# Editing a helical minibinder against Mfer_1226

The target is Mfer_1226, a UPF0248 protein from Methanobacteriales; the sequence used here may be one domain of it.

Target sequence: MAQNIINMLKWHPKYDLSNCKITYIHRGSPGNLKTIKGSEIKNIDRGFIILKNDVAIPYHRIVKVQCKNFVWERK

Starting minibinder, 86 residues: SELKKFIKLAKKIIKETKGLTKSDRSKLEAVLKGAEKALKTGSLDKEAYVNAFWKALQSSPNMQRVFKTSPKLIKLFDMALQLMAQ

The two are predicted to dock like this:
């Protein structure tokens, strides 16, 4: 589900994934959630997003994607 | 109901959009036909069919080019994105 949303935002001519906020489950962060900006993404793979610091985030850990006029949350 | 409106609008826009090849149209129409059938049986996964439609649109450089210059297709894509967000 998060994979579909990220892929559509990447392709959409009116959105810029670099300016979106992506929230994922992360042990050790307050509330077990961590938020990054799309500009921190180095690569988008079939199973993961890979950050510039080489952290790999599986799509199933992504719980929220926020852009200017669009919000998706995992149910 | 929202997915039914999307399918109906998508069929119209595909038919009216110039520059799509016969192969382009066939791919898009096949996805919409599958979605219509699933809608009739009450077992439709709207996210799966909306995503399949956009994957079909991305499958061809020609469709990608036509999409970027078509206000109607861009509007349809905005509608699909909002359906995924629900």
């Amino acid at each position: 589900m998060a994979q579909n949303i990220i892929n559509m935002l990447k392709w959409h001519p009116k959105y810029d994934l670099s300016n979106c906020k992506i929230t994922y489950i992360h042990r050790g962060s307050p509330g077990n959630l961590k938020t990054i900006k799309g500009s921190e993404i180095k690569n988008i793979d079939r199973g993961f997003i890979i950050l510039k610091n080489d952290v790999a985030i599986p799509y199933h850990r992504i719980v929220k994607v926020q852009c200017k006029n669009f919000v998706w949350e995992r149910k | 109901s929202e997915l039914k409106k999307f399918i109906k609008l998508a069929k119209k826009i595909i038919k009216e959009t110039k520059g799509l090849t016969k192969s382009d149209r066939s791919k898009l129409e096949a996805v919409l036909k599958g979605a219509e059938k699933a809608l009739k049986t009450g077992s439709l996964d709207k996210e799966a069919y909306v995503n399949a439609f956009w994957k079909a649109l991305q499958s061809s450089p020609n469709m990608q080019r036509v999409f970027k210059t078509s206000p109607k297709l861009i509007k349809l894509f905005d509608m699909a994105l909002q359906l995924m967000a629900q």

The site comprises the target's N-terminus and first helix (M1 to W11), the loop that follows (H12 to Y15), and a C-terminal stretch around F70. The binder faces it with helices 3, 4 and 5. All structures and effects on binding are computed estimates, untested by experiment. Each variant is built on the current lead, initially the starting design, and compared with it.

## A80D and L81M

The A80D/L81M variant looks, in prediction, like neither a better nor a worse binder than the current lead. On helix 5, methionine at 81 reaches the same target residues as leucine, M8, L9, Y15 and F70, suggesting that either flexible, nonpolar side chain suits this patch. A80 only grazes target M8, and aspartate there makes no lasting contact. Neither edit is kept.

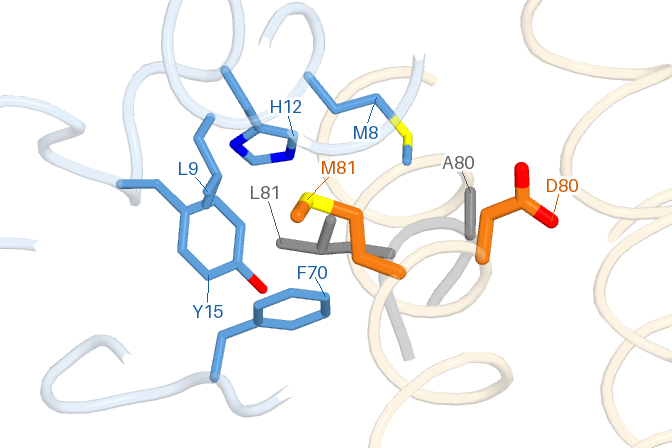
L81M and A80D near target M8, L9, H12, Y15 and F70, with old side chains gray, new ones orange and target residues blue. Here and below, any dashes link polar atoms that lie close in one sampled model; the discussion ignores those that don't recur across predictions.

## V50Y

Relative to the current lead, V50Y makes the predicted interaction stronger. Valine on helix 3 just brushes target M8, and tyrosine has no persistent contact, so the benefit is probably indirect. Elsewhere, binder F67 and the I74 backbone engage target H12, and binder K68 reaches target W11. The edit is carried forward.

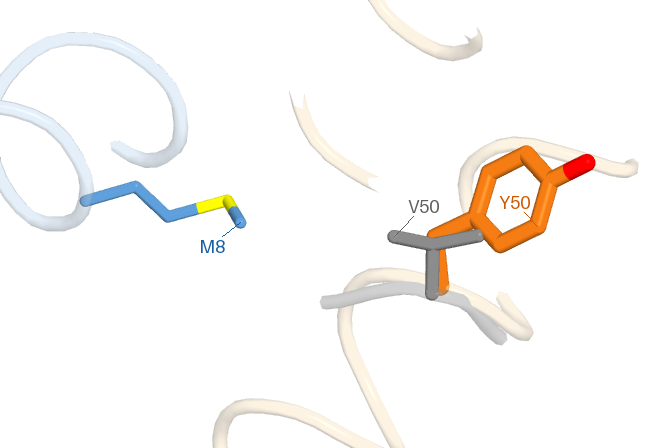
V50Y beside target M8.

## L81P, Q82M and M84E

Were the binder to take on L81P, Q82M and M84E, the predicted result would be a large loss of binding. The variant cannot be placed reliably on the target. In the lead, L81 covers the nonpolar patch, Q82 hydrogen-bonds to target Y15 and the N69 backbone, and M84 lies against target M1, I5 and M8. Proline could distort helix 5, methionine cannot replace those hydrogen bonds, and glutamate brings charge to a greasy surface. Any could contribute, and all are dropped.

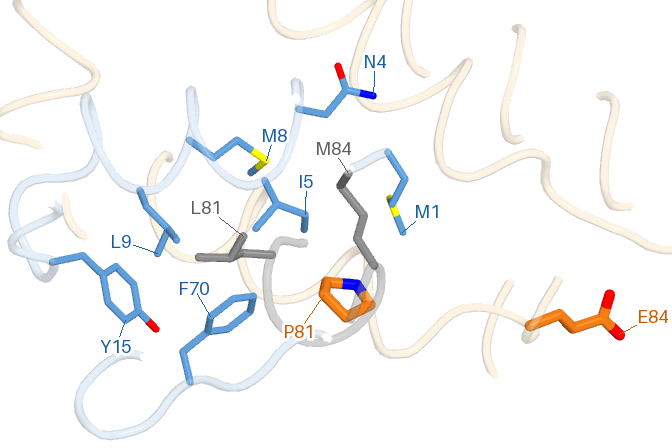
L81P and M84E, laid onto the earlier design's pose, with target M1, N4, I5, M8, L9, Y15 and F70.

## E47D, F67Q and F77W

In our computational screen, E47D with F67Q and F77W is predicted to weaken binding. In the lead, E47 touches target M1, F67 rests against H12 and P13, and F77 skims M8 and H12. The variant's pose is too uncertain to read, so a shorter acid, a lost ring and added bulk all remain possible causes. The lead stands.

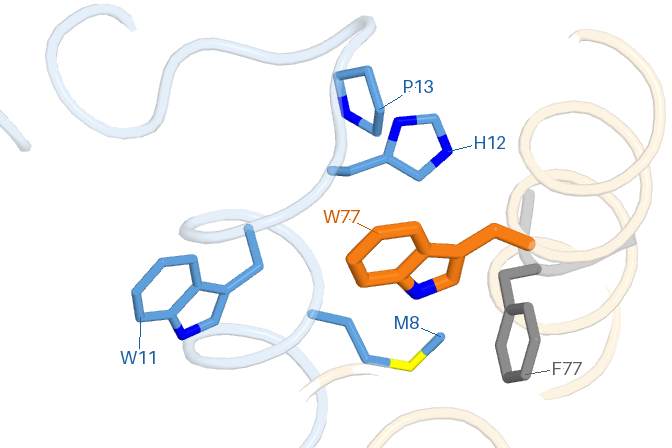
F77W with target M8, W11, H12 and P13.

## Y49F

The computed effect of Y49F on binding is positive. Neither ring holds a contact with the target, so removing the hydroxyl may act through the binder's own packing. Binder E47 gains a hydrogen bond to the target M1 backbone and F77 meets target W11, while the contacts that appeared with V50Y recede. These shifts offer no clear explanation, but F49 joins the lead.

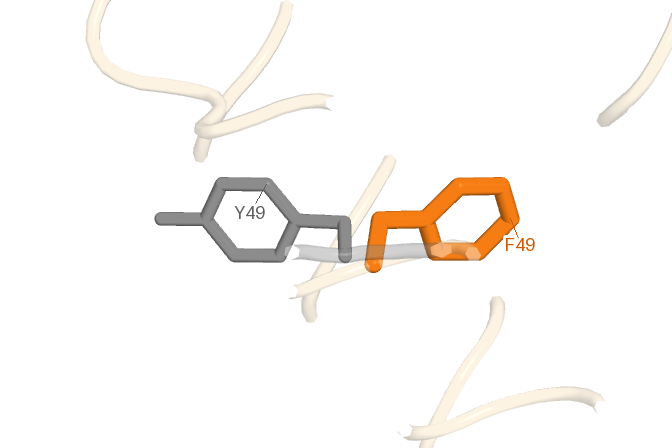
Y49F, with no target residue close enough to be drawn.

## N51D, I74L and L81V

When introduced together, N51D, I74L and L81V are predicted to impair binding severely. No dependable pose emerges. The lead has N51 against target N4, I74 against P13 and K14, and L81 on the nonpolar patch. Valine is shorter than leucine and less comfortable in a helix, which makes it a plausible cause, though inseparable from the other edits. None is retained.

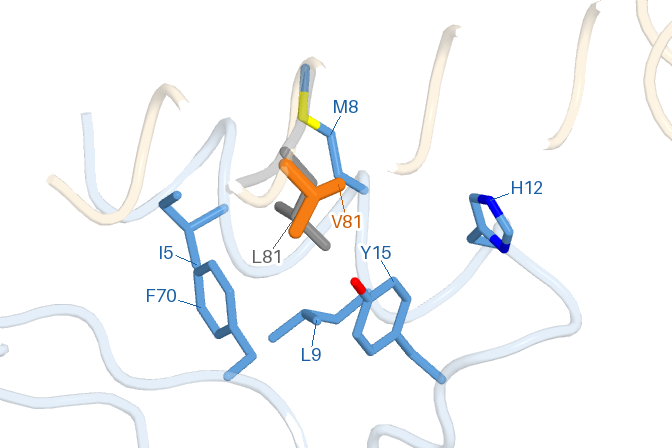
L81V with target I5, M8, L9, H12, Y15 and F70.

## L39A and I74Q

The L39A/I74Q variant looks like a better binder than the current lead in the models. Position 39, on helix 2, is off the interface. At 74, contact moves from target P13 and K14 to H12 and P13, and the binder backbone hydrogen-bonds to H12. Glutamine may suit this partly polar loop, though the gain belongs to the pair. Binder E47 also forms a hydrogen bond to target W72, and Y50 to the N4 backbone. Both edits are kept.

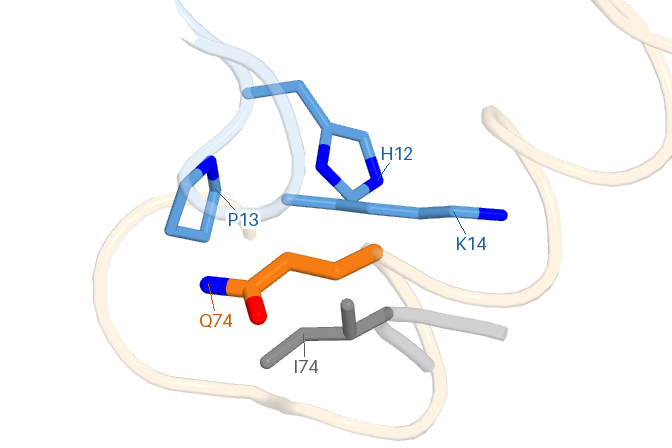
I74Q beside target H12, P13 and K14.

## N51R, K55S and Q74I

Relative to the current lead, N51R, K55S and Q74I together make the modeled interaction weaker. Arginine at 51 still touches target N4 but loses asparagine's hydrogen bond to it and the contact with M1. Isoleucine at 74 keeps the backbone bond to target H12 without otherwise lying against it. Position 55 has no stable contact either way. Lost polar pairing may matter, since the bonds from binder E47 and Y50 also disappear. The lead is unchanged.

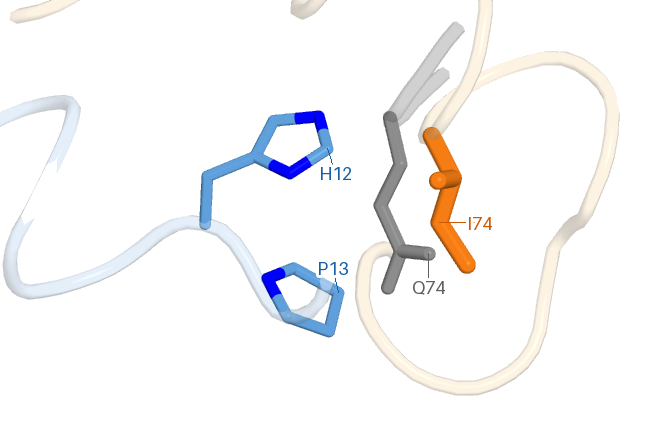
Q74I beside target H12 and P13.

## Q74M

Were the binder to take on Q74M, we would expect a loss of binding. Methionine reproduces glutamine's contacts with target H12 and P13, so the local picture does not explain it. Farther off, binder E47 and Y50 again lose their hydrogen bonds, while W54 and Q58 gain bonds to target N7. This lone edit does show a predicted preference for glutamine over a nonpolar side chain of similar length, and Q74 stays.

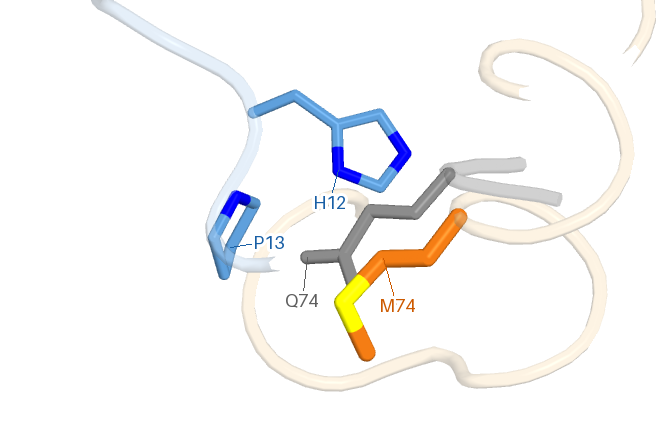
Q74M beside target H12 and P13.

## K40R, W54M and K75E

Our screen predicts that K40R, W54M and K75E together strengthen binding. On helix 3, tryptophan hydrogen-bonds to target N4 and covers N4, N7 and M8; methionine keeps only the packing against N4 and M8. The slimmer side chain may let the helices settle differently, as binder Q58 now bonds to the target N4 backbone and E47 reaches the target's K75. Binder R40 and E75 make no sustained contact. The credit cannot be divided, and all three go forward.

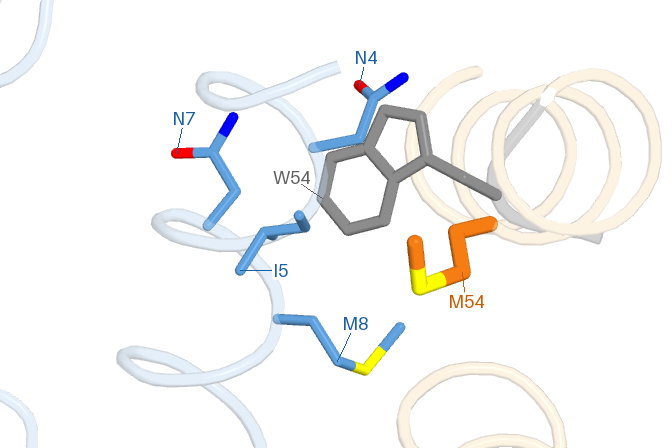
W54M against target N4, I5, N7 and M8.

## E47R and F67L

The predicted effect of E47R with F67L is strongly negative, and the models settle on no trustworthy complex. In the lead, E47 hydrogen-bonds to target W72 and lies against M1 and K75, where arginine could be repelled by the lysine. F67, on helix 4, spans target M8, W11 and H12, a surface leucine may cover less well. Both edits are discarded.

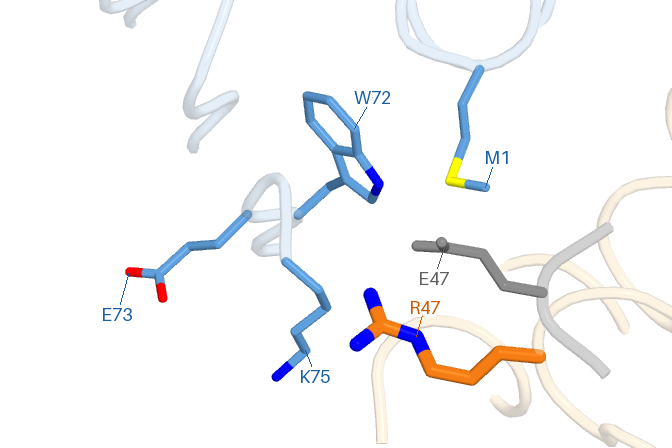
E47R near target M1, W72, E73 and K75.

## K55L, Q58Y and Q74K

When introduced into this binder, K55L, Q58Y and Q74K sharply impair predicted binding. Leucine at 55 loosens the contact with target N4. Tyrosine at 58 keeps the bond to the N4 backbone and adds one to the M8 backbone, but leaves W11, while binder F67 loses target M8. Lysine at 74 retains glutamine's contacts, although its charge may sit poorly near target K14. The extra hydrogen bond does not rescue the combination, which is set aside.

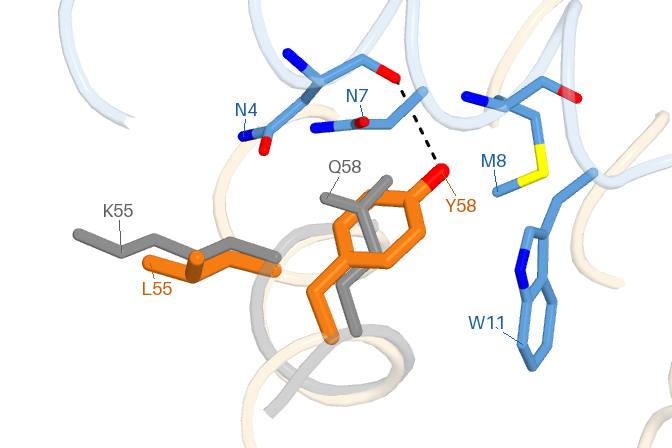
Q58Y and K55L with target N4, N7, M8 and W11.

## M54G and M84G

The M54G/M84G variant looks like a far worse binder than the current lead by our estimates. Position 54 loses target M8 and scarcely reaches N4, while 84 gives up M1 and I5. Binder Y50 and L57 pick up nearby contacts, apparently without compensating. Glycine both strips away nonpolar surface and tends to destabilize helices, and either could matter here. The methionines remain.

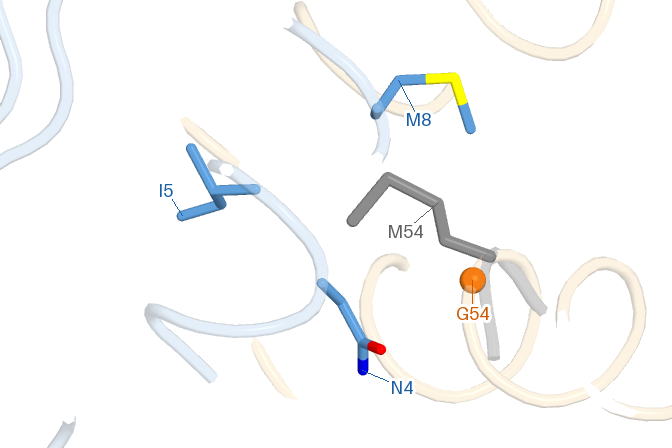
M54G with target N4, I5 and M8.

## M84N

Relative to the current lead, M84N makes the predicted interaction much weaker. Methionine lies against target M1 and I5, whereas the asparagine variant has no convincing docked position. A polar amide with low helix propensity is probably a poor match for a helical position facing these hydrophobic side chains. The edit is rejected.

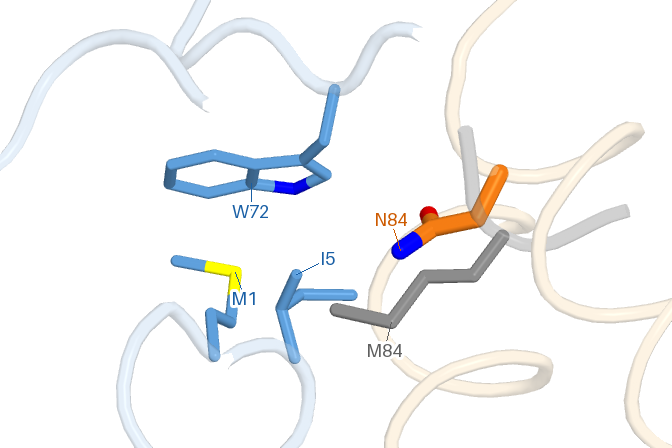
M84N near target M1, I5 and W72.

## K55L, Q74W and D78I

Were the binder to take on K55L, Q74W and D78I, the modeled result would be a major loss of binding, with the pose left unresolved. In the lead, D78 on helix 5 lies against target H12, forms a salt bridge with K14 and hydrogen-bonds to Y15. Isoleucine can make neither polar interaction. Tryptophan might also crowd target P13, and leucine alters the contact with N4, so the cause is not isolated. Nothing is carried forward.

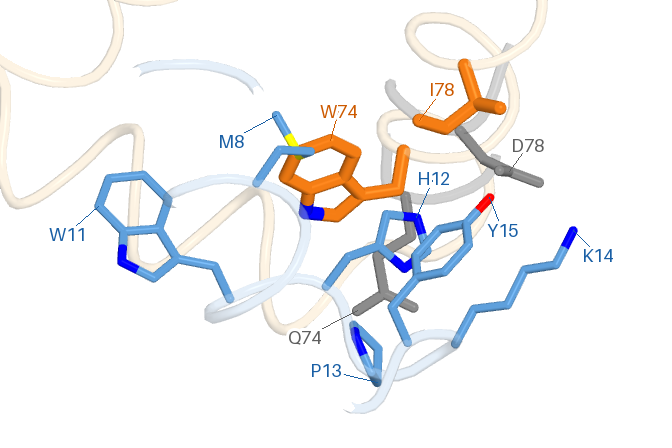
Q74W and D78I, laid onto the earlier design's pose, with target M8, W11, H12, P13, K14 and Y15.

## Q58W

In our screen, Q58W is predicted to leave binding about the same. Glutamine bonds to the target N4 backbone and touches N4 and W11; tryptophan bonds to N4 and spreads over N7, M8 and W11. Meanwhile binder M54 loses target N4 and F67 loses M8, so the ring seems to trade contacts with its neighbors. The lead keeps Q58.

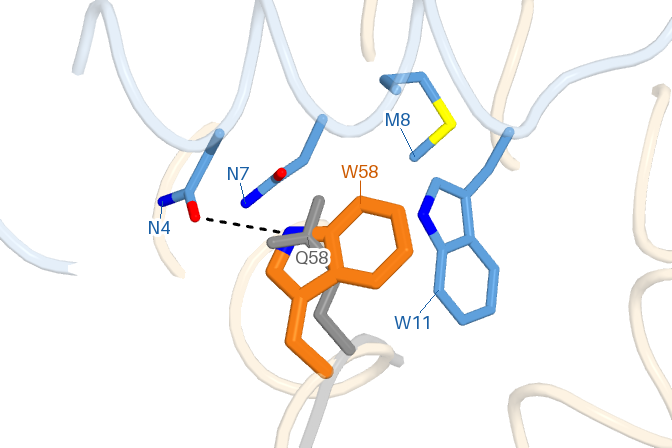
Q58W with target N4, N7, M8 and W11.

## D78E

The computed effect of D78E is strongly negative. Glutamate preserves the salt bridge to target K14 and the packing along H12, K14 and Y15, but loses the hydrogen bond to Y15. Binder E47, N51 and Q58 also shed contacts. The extra methylene probably misplaces the carboxylate, implying that reach matters here as well as charge. D78 stays.

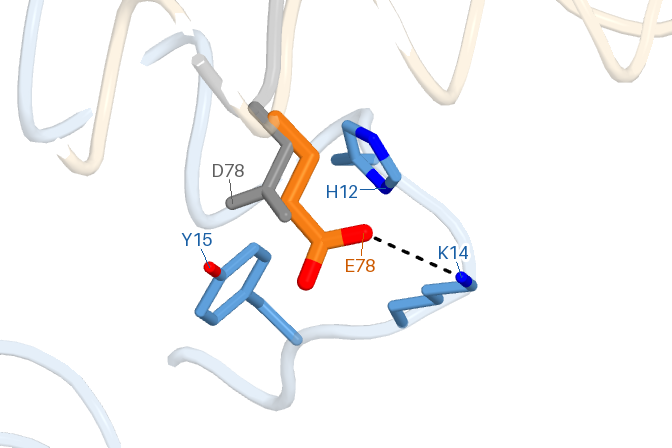
D78E with target H12, K14 and Y15.

## M84A

When introduced into this binder, M84A has little effect on predicted binding. Alanine loses target I5 and only grazes M1, while binder Y50 takes up contacts with M1 and N4 as N51 relinquishes them. Set beside the asparagine result, this suggests that 84 needs a nonpolar, helix-friendly residue more than a large one. The lead retains M84.

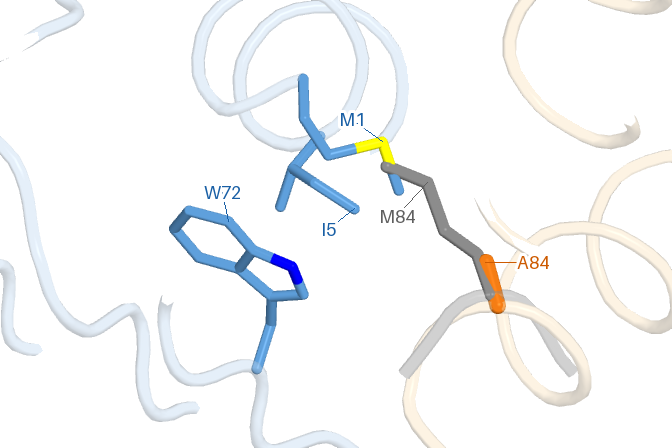
M84A near target M1, I5 and W72.

## Q86E

The Q86E variant is predicted to be neither a better nor a worse binder than the current lead. The binder's terminal glutamine only brushes target K75, and glutamate forms no lasting contact despite its complementary charge, perhaps because the chain end is mobile. The edit is not kept.

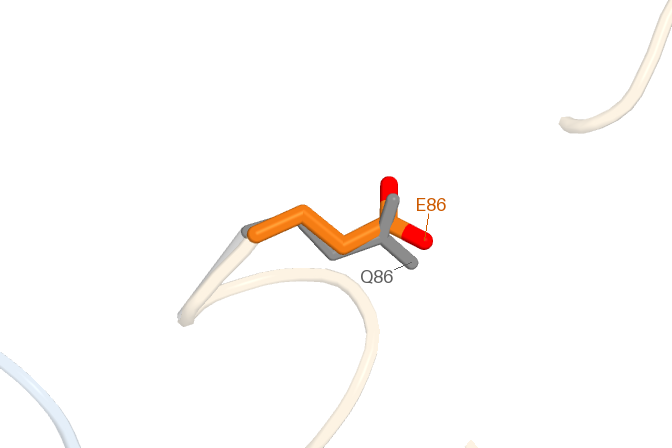
Q86E, with no target residue close enough to be drawn.

## The resulting design

The best design carries L39A, K40R, Y49F, V50Y, W54M, I74Q and K75E. It is predicted to bind far better than the start, and its modeled interface is confident.

Final sequence: SELKKFIKLAKKIIKETKGLTKSDRSKLEAVLKGAEKAARTGSLDKEAFYNAFMKALQSSPNMQRVFKTSPKLQELFDMALQLMAQ

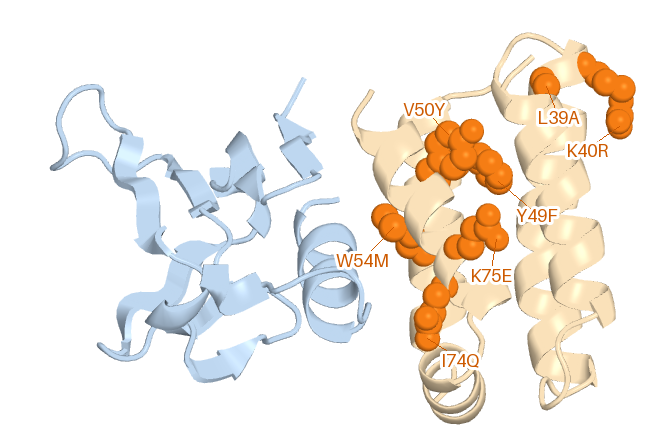
The whole final complex, with the target pale blue, the binder pale orange and side chains that differ from the start as orange spheres.

## What this target wants

The predictions favor a nonpolar center with precisely placed polar edges. Binder M54, F67, F77 and L81 gather around target M8, with F67 extending to W11, and L81 and A85 to F70. Methionine appears acceptable at 81. At 84, facing target M1 and I5, methionine or alanine serves, while asparagine is strongly disfavored.

Along the target's H12 to Y15 loop, the clearest preferences are aspartate over glutamate at binder 78 and glutamine over methionine at 74. Binder Q82 adds hydrogen bonds to target Y15 and N69. Across the site, binder N51 and Q58 bond to target N4, and E47 to W72; position 58 also accepts tryptophan. Phenylalanine at 49 and tyrosine at 50 are favored too, apparently indirectly.

The models argue against glycine or proline in the contacting helices, valine at 81, and replacing E47 or F67, although these warnings come only from combined edits. They also caution against assuming that a conservative swap is safe, or that a larger side chain will improve the fit.